# Designing a nanobody against ribosome-binding factor A

How does a binder cover greasy side chains while satisfying the polar backbone beside them? This site on bacterial ribosome-binding factor A presents both, along with helices rich in lysine and arginine. All structures and binding effects here come from computation, not from experiment.

Target sequence: MARIRIGRLESELTKIITRTISAKLRDKNLAFITIRNLELSNDMSYAKIFYTFIGKMNKKNVQTALEKSSGVFKSEIAKAKFMRKIPNLIFQFDDISEKTRSLDDIFEKIHAEQDKNENT

Starting nanobody: QVQLQESGGGLVQAGGSLRLSCAASGRGFSLIVMGWFRQAPGKEREFVAAVSFPIGYPYNADSVKGRFTISRDNAKNTVSLQMNSLKPEDTAVYYCAASARYPGSIFHEFYWGQGTQVTVSS

Predicted complex (target, then binder):
């Protein structure tokens, strides 16, 4: 089933991207970044990678660092040998903090994080 | 939940040294990175240093390069920041920060400590 296979590939891509940031890349702009979600296109030609970071980091510097690192990400994906075609990587900042400004949004976020920790 | 506890802050004269420590406590997590941010009065919180827990690779802000050394102890889930040749400009509240992952999750979460004051007098 194509959707189940896509979901497995998304999980593997996420693991590789995350590990590459923490274990291979040596850019201080990426020290405190996390991947929030990854969406692989149906034809597997591109992956949208949603990220966030902590502190008052410059969004443009973080974005540039990720884009400059695309070759390293693609090389690590290729080494894992779970895909024949390596997708183009499109990094998008996830501005969730701008969407969680109300007290209700903050409360929902706390519960979602607790549920996430328990369900995984 | 991961909880971060800083220690080692205080008052020191310019040219002196301090060593900050931060311990991560809780159950069932793996540390990805730990490090330090600082915030001086009226300024934004800024990156100081971090260390990757998988490989121990250190990162330093340009303003502290050569003066501060970050290190980690995997067994104790601790990070330390040795601060040498301190300047009045280093005066700030220093916050420990960590990225950690729980088993079964492929995503990391961020955690902050409460902060510890470092004051460097001339």
């Amino acid at each position: 089933m194509a959707r189940i296979r896509i979901g497995r590939l998304e999980s593997e891509l996420t693991k590789i991207i995350t590990r590459t940031i923490s274990a291979k890349l040596r850019d201080k702009n990426l020290a405190f970044i996390t991947i929030r979600n990854l969406e692989l296109s149906n034809d597997m030609s591109y992956a949208k990678i949603f990220y966030t970071f902590i502190g008052k980091m410059n969004k443009k510097n973080v974005q540039t660092a990720l884009e400059k690192s695309s070759g390293v990400f693609k090389s690590e994906i290729a080494k894992a040998k779970f895909m024949r075609k390596i997708p183009n990587l499109i990094f998008q900042f996830d501005d969730i903090s701008e969407k969680t400004r109300s007290l209700d949004d903050i409360f929902e976020k706390i519960h979602a994080e607790q549920d996430k920790n328990e369900n995984t | 939940q991961v909880q971060l506890q800083e220690s080692g802050g205080g008052l020191v004269q310019a040219g002196g040294s301090l060593r900050l420590s931060c311990a991560a406590s809780g159950r069932g997590f793996s540390l990805i990175v730990m490090g330090w941010f600082r915030q001086a009065p009226g300024k934004e919180r800024e990156f100081v240093a971090a260390v990757s827990f998988p490989i121990g690779y250190p990162y330093n802000a340009d303003s502290v390069k050569g003066r501060f050394t970050i290190s980690r102890d995997n067994a104790k889930n601790t990070v330390s920041l040795q601060m040498n040749s301190l300047k009045p400009e280093d005066t700030a509240v220093y916050y420990c920060a960590a990225s950690a992952r729980y088993p079964g999750s492929i995503f990391h979460e961020f955690y902050w400590g409460q902060g510890t004051q470092v004051t460097v007098s001339s």

Numbering runs sequentially along each chain, with no antibody scheme. Every edit is on the nanobody, and each candidate is compared with the parent, the best design so far.

## P54H + A98I + F107L

P54 grazes target S22 and A98 grazes target F32, while F107 in CDR3 lies against target T14, I35, R36 and N37. The calculation strongly disfavors this candidate. It yields no reliable structure, so no single edit can be blamed.

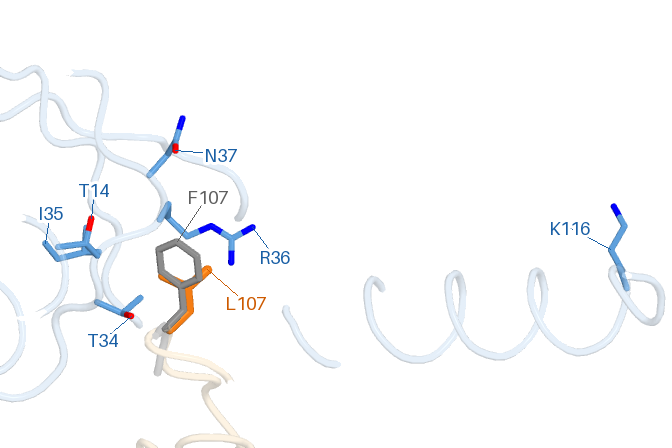
F107L near target T14, I35, R36 and N37, with the old side chain gray, the new one orange and target residues blue. Here and below, any dashes link polar atoms that lie close in one sampled model; the discussion ignores those that don't recur across predictions.

## G104D + I106L + F110Y

In CDR3, G104 has no steady partner, I106 touches target S11, T14 and K15, and F110 covers target F32–T34 and T52–I54. The modelled interaction gets weaker. The geometry is uncertain, though tyrosine's hydroxyl may fit that largely hydrophobic patch poorly.

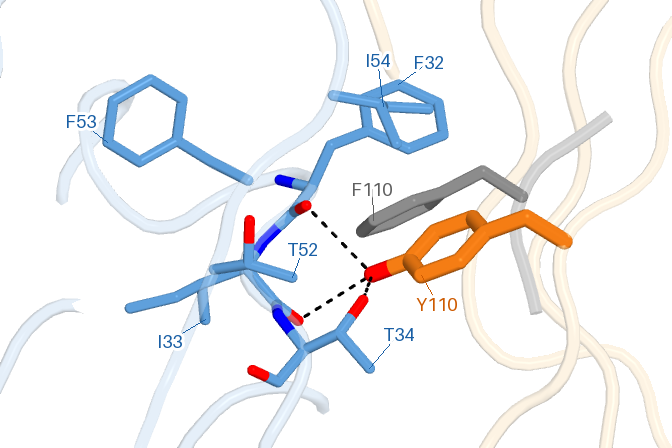
F110Y beside target F32–T34 and T52–I54.

## Y57R + H108N + F110N

Y57 rests on target R26, H108 on target T18 and T34, and F110 on the hydrophobic patch. Together the edits are predicted to impair binding severely. No dependable complex emerges, but an arginine beside target R26 could be repelled.

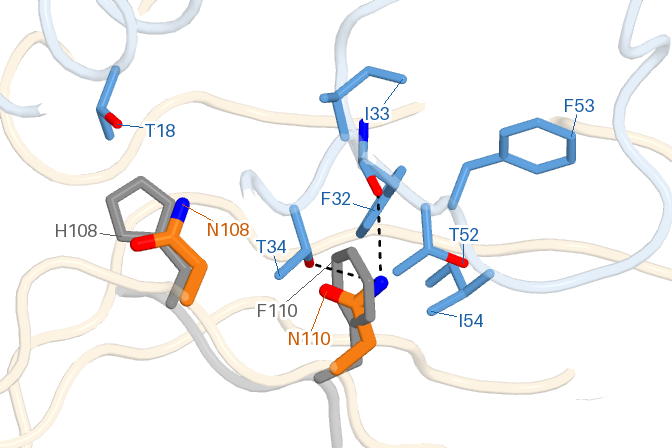
F110N and H108N with target T18, F32, T34 and I54.

## I32L + Y57G + F110Y

I32 in CDR1 brushes target S22, Y57 meets target R26, and F110 spans the patch. This set is computed to be highly unfavorable. Its placement is unresolved, although glycine would leave no side chain to support target R26.

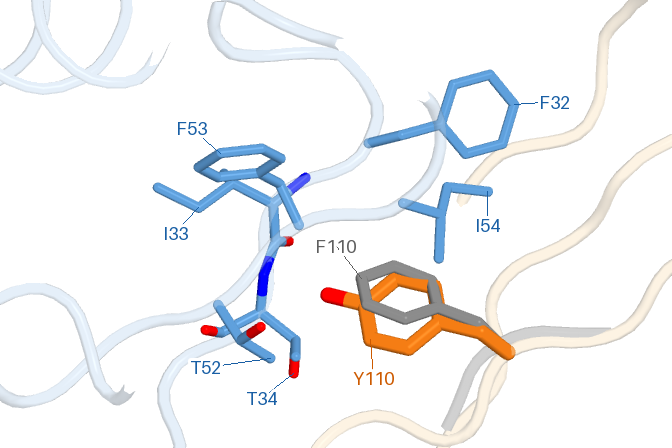
F110Y overlaid on the parent's pose, near target F32, T34 and I54.

## I55Q + I106V + H108N

I55 in CDR2 touches target A23, and I106 lies along the target helix at S11, T14 and K15. H108 contacts target T18 and hydrogen-bonds through its backbone to target T34. The modelled interaction gets stronger, and this becomes the parent.

Q55 still touches target A23, and N108 keeps the backbone bond. New backbone hydrogen bonds link V106 to target T18 and framework R45 to target K56. Smaller side chains may let CDR3 settle closer, but the edits' contributions cannot be separated.

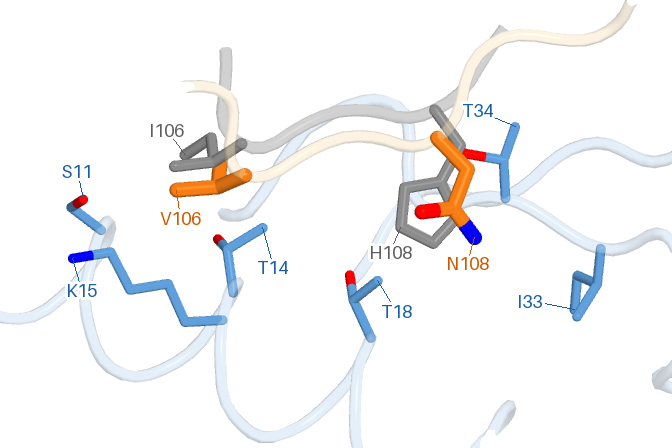
I106V and H108N with target S11, T14, K15, T18 and T34.

## P54V

In this parent, P54 of CDR2 makes no lasting contact. Valine is favored by the calculation and carried forward. It reaches target S22 and A23, while framework F37 and F47 gain target M57 and R45 loses its bond. The added packing probably outweighs that loss.

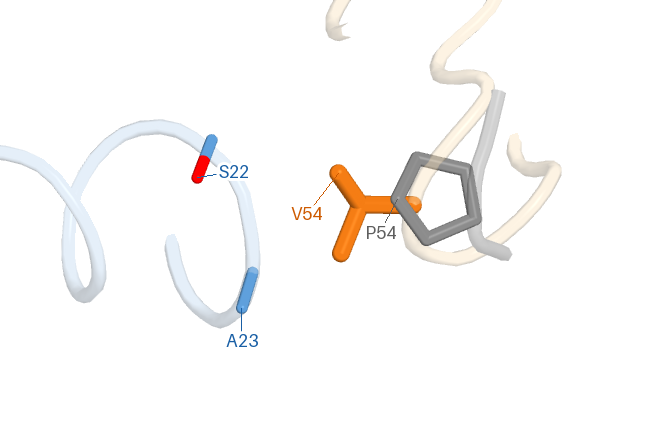
P54V at target S22 and A23, with the old binder overlaid on the new pose.

## Q55M

Q55 now hydrogen-bonds to the backbone of target S22. Methionine is predicted to impair binding. It touches target A23 but cannot donate that bond, and the contacts with target M57 vanish. A polar tip seems useful here.

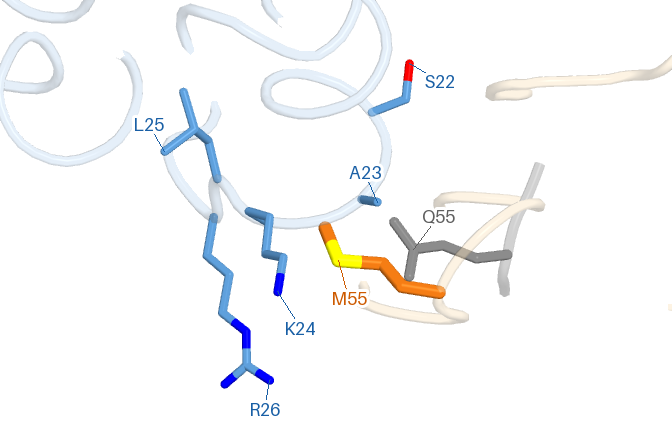
Q55M alongside target S22–R26.

## Y111Q

Y111 in CDR3 has no consistent target contact. The edit is computed to be unfavorable. Glutamine has none either, so the effect is presumably indirect: the R45 bond returns, but V54 leaves target S22 and the framework leaves target M57.

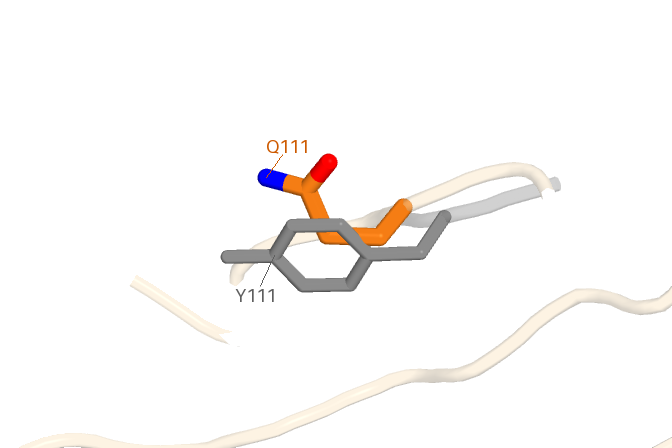
Y111Q, with no target residue close enough to draw.

## V33W + F107R + F110Y

V33 sits against target A31 and F32, F107 against target I35 and R36, and F110 over the patch. The modelled interaction gets much weaker. Without a trustworthy structure, crowding by tryptophan and repulsion from target R36 remain guesses.

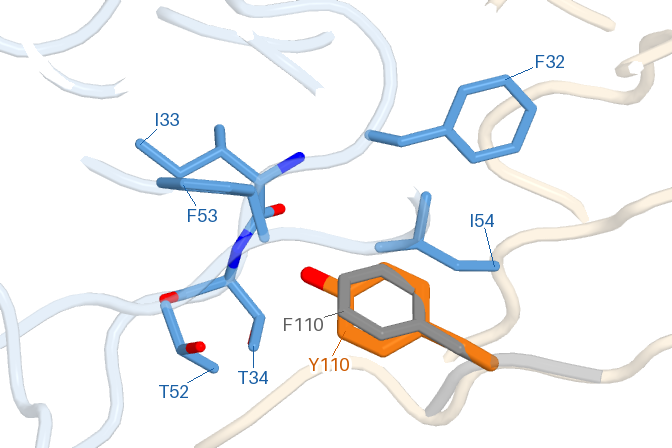
F110Y overlaid on the parent's pose, by target F32–T34, F53 and I54.

## S99T + V106P + F110N

S99 skims target F32, V106 engages target T14, K15 and T18, and F110 covers the patch. The combination is heavily disfavored by the calculation.

T99 and P106 keep the old contacts. N110 touches target I54 and hydrogen-bonds to target T34 and the backbone of target F32, but N108 loses its backbone bond and some packing disappears. Proline may strain the loop, though its role is not isolated.

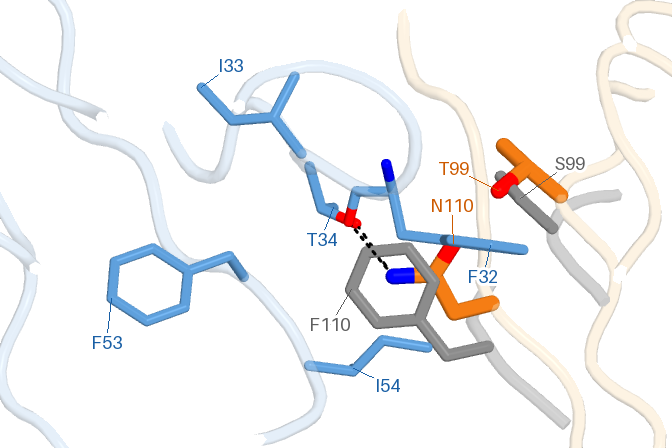
F110N and S99T near target F32, T34 and I54.

## I32D

I32 makes only glancing contact with target S22. Aspartate is predicted to impair binding. It presses against that serine, whose backbone gains a bond from binder S52, but the contacts with target M57 go. Partly burying a charge may cost more than it returns.

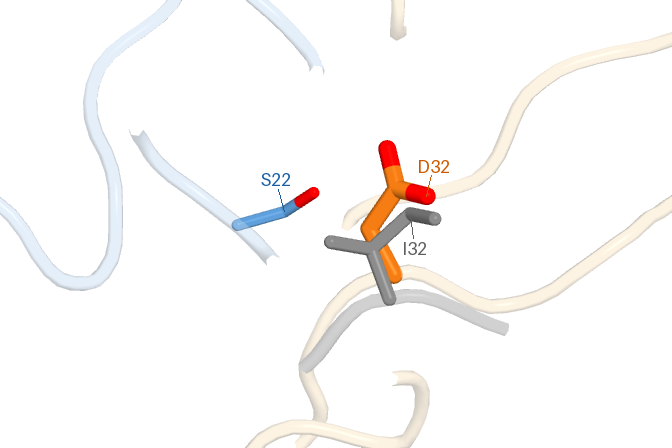
I32D beside target S22.

## F110V

F110 spans target F32–T34, F53 and I54. With valine, the modelled interaction gets weaker. V110 reaches only target I54, and N108 loses its backbone bond. Valine probably gives up the ring's coverage without offering hydrogen bonds in exchange.

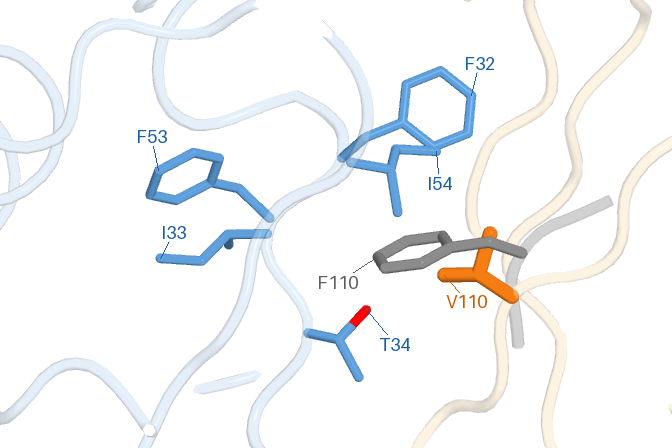
F110V with target F32–T34, F53 and I54.

## Y59G + F110K + Y111R

Y59 in CDR2 leans on target K28 and A31, F110 occupies the patch, and Y111 has no steady partner. The result is computed to be very unfavorable. No reliable arrangement is found. Removing aromatic rings while adding positive charge near a basic surface plausibly hurts.

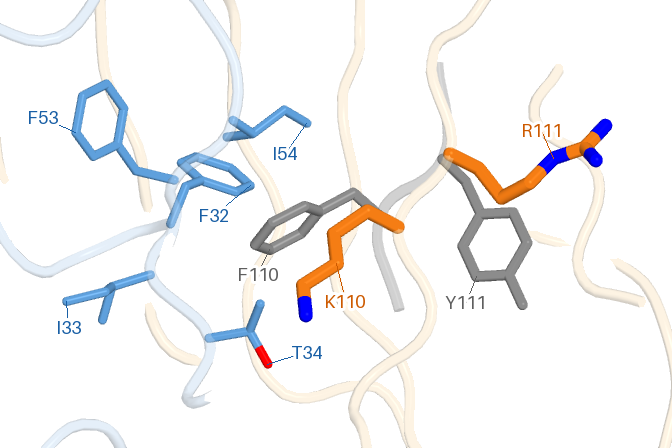
F110K and Y111R overlaid on the parent's pose, near target F32–T34, F53 and I54.

## F107T + F110N

F107 rests on target I35 and R36, and F110 on the neighboring patch. The pair is predicted to improve binding and joins the parent.

T107 hydrogen-bonds to the backbone of target I35. N110 bonds to target T34 and the backbone of target F32, while still touching target F32 and I54. N108 gains a bond to target S22, and the R45 bond returns. However, target M57 is released and binder R101 approaches the like-charged target R19.

Small polar side chains appear to suit this target strand. Since F110N also appears in disfavored candidates, its value probably depends on the accompanying edits.

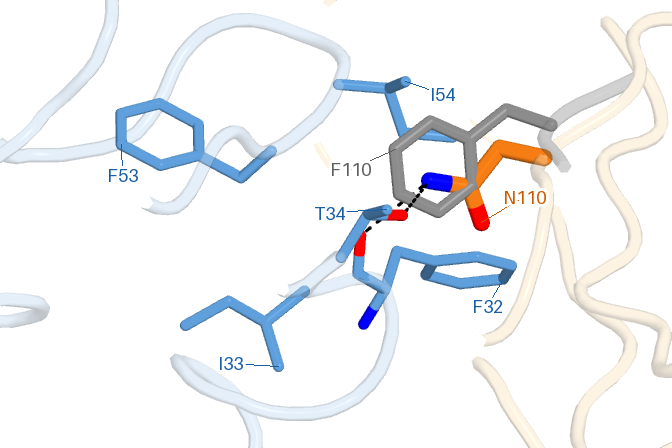
F110N among target F32–T34, F53 and I54.

## G35Q + Y59R + A98G

G35 and A98 lie at the fringe of target F32, while Y59 stretches over target R26, D27, K28 and A31. The calculation strongly disfavors these edits. The structure is uncertain, but glutamine could crowd target F32, and arginine would face positive charges.

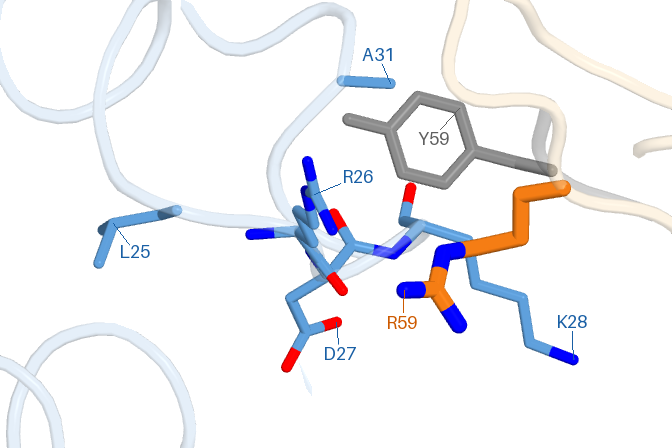
Y59R overlaid on the parent's pose, near target R26, D27, K28 and A31.

## Y57I

Y57 in CDR2 lies against target R26. With isoleucine, the modelled interaction gets far weaker. That contact survives, but T107 loses its bond to target I35 and N108 its bond to target S22. A flat ring may suit arginine better and help hold the whole nanobody in position.

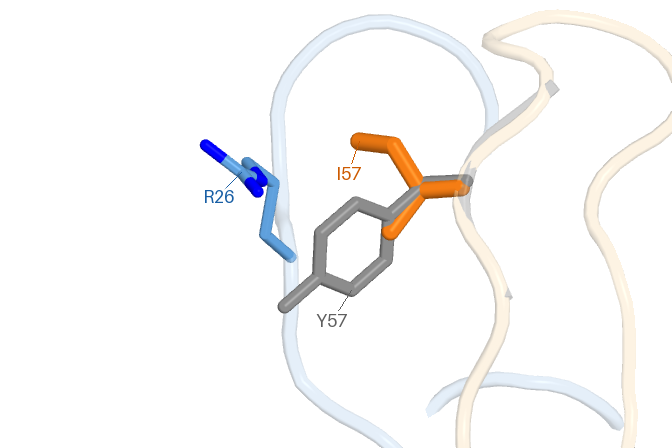
Y57I next to target R26.

## What this target wants from a binder

The best design carries P54V + I55Q + I106V + F107T + H108N + F110N and is predicted to bind far better than the start.

Final sequence: QVQLQESGGGLVQAGGSLRLSCAASGRGFSLIVMGWFRQAPGKEREFVAAVSFVQGYPYNADSVKGRFTISRDNAKNTVSLQMNSLKPEDTAVYYCAASARYPGSVTNENYWGQGTQVTVSS

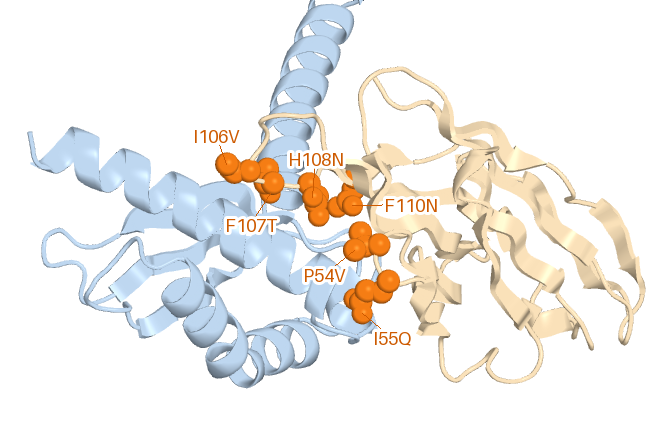
The final complex, with the target pale blue, the binder pale orange and side chains that differ from the start as orange spheres.

The predictions favor a hydrophobic center bordered by hydrogen bonds. Binder V33, F37, A50, A97 and W112 between them cover target F32 and I54. In CDR3, they favor valine at 106 against the helix, with threonine at 107 and asparagines at 108 and 110 along the strand, all supported only in combinations.

In CDR2, the calculation prefers a small hydrophobic valine at 54, a hydrogen-bonding glutamine at 55 and an aromatic tyrosine at 57. Nearby, binder Y59 covers target R26–K28, and binder D62 forms a salt bridge with target K28.

The predictions argue against losing the ring at binder position 57 or 111, placing aspartate at 32, or shrinking 110 without gaining hydrogen bonds. Every candidate that adds arginine or lysine is also strongly disfavored, although each carries other edits too.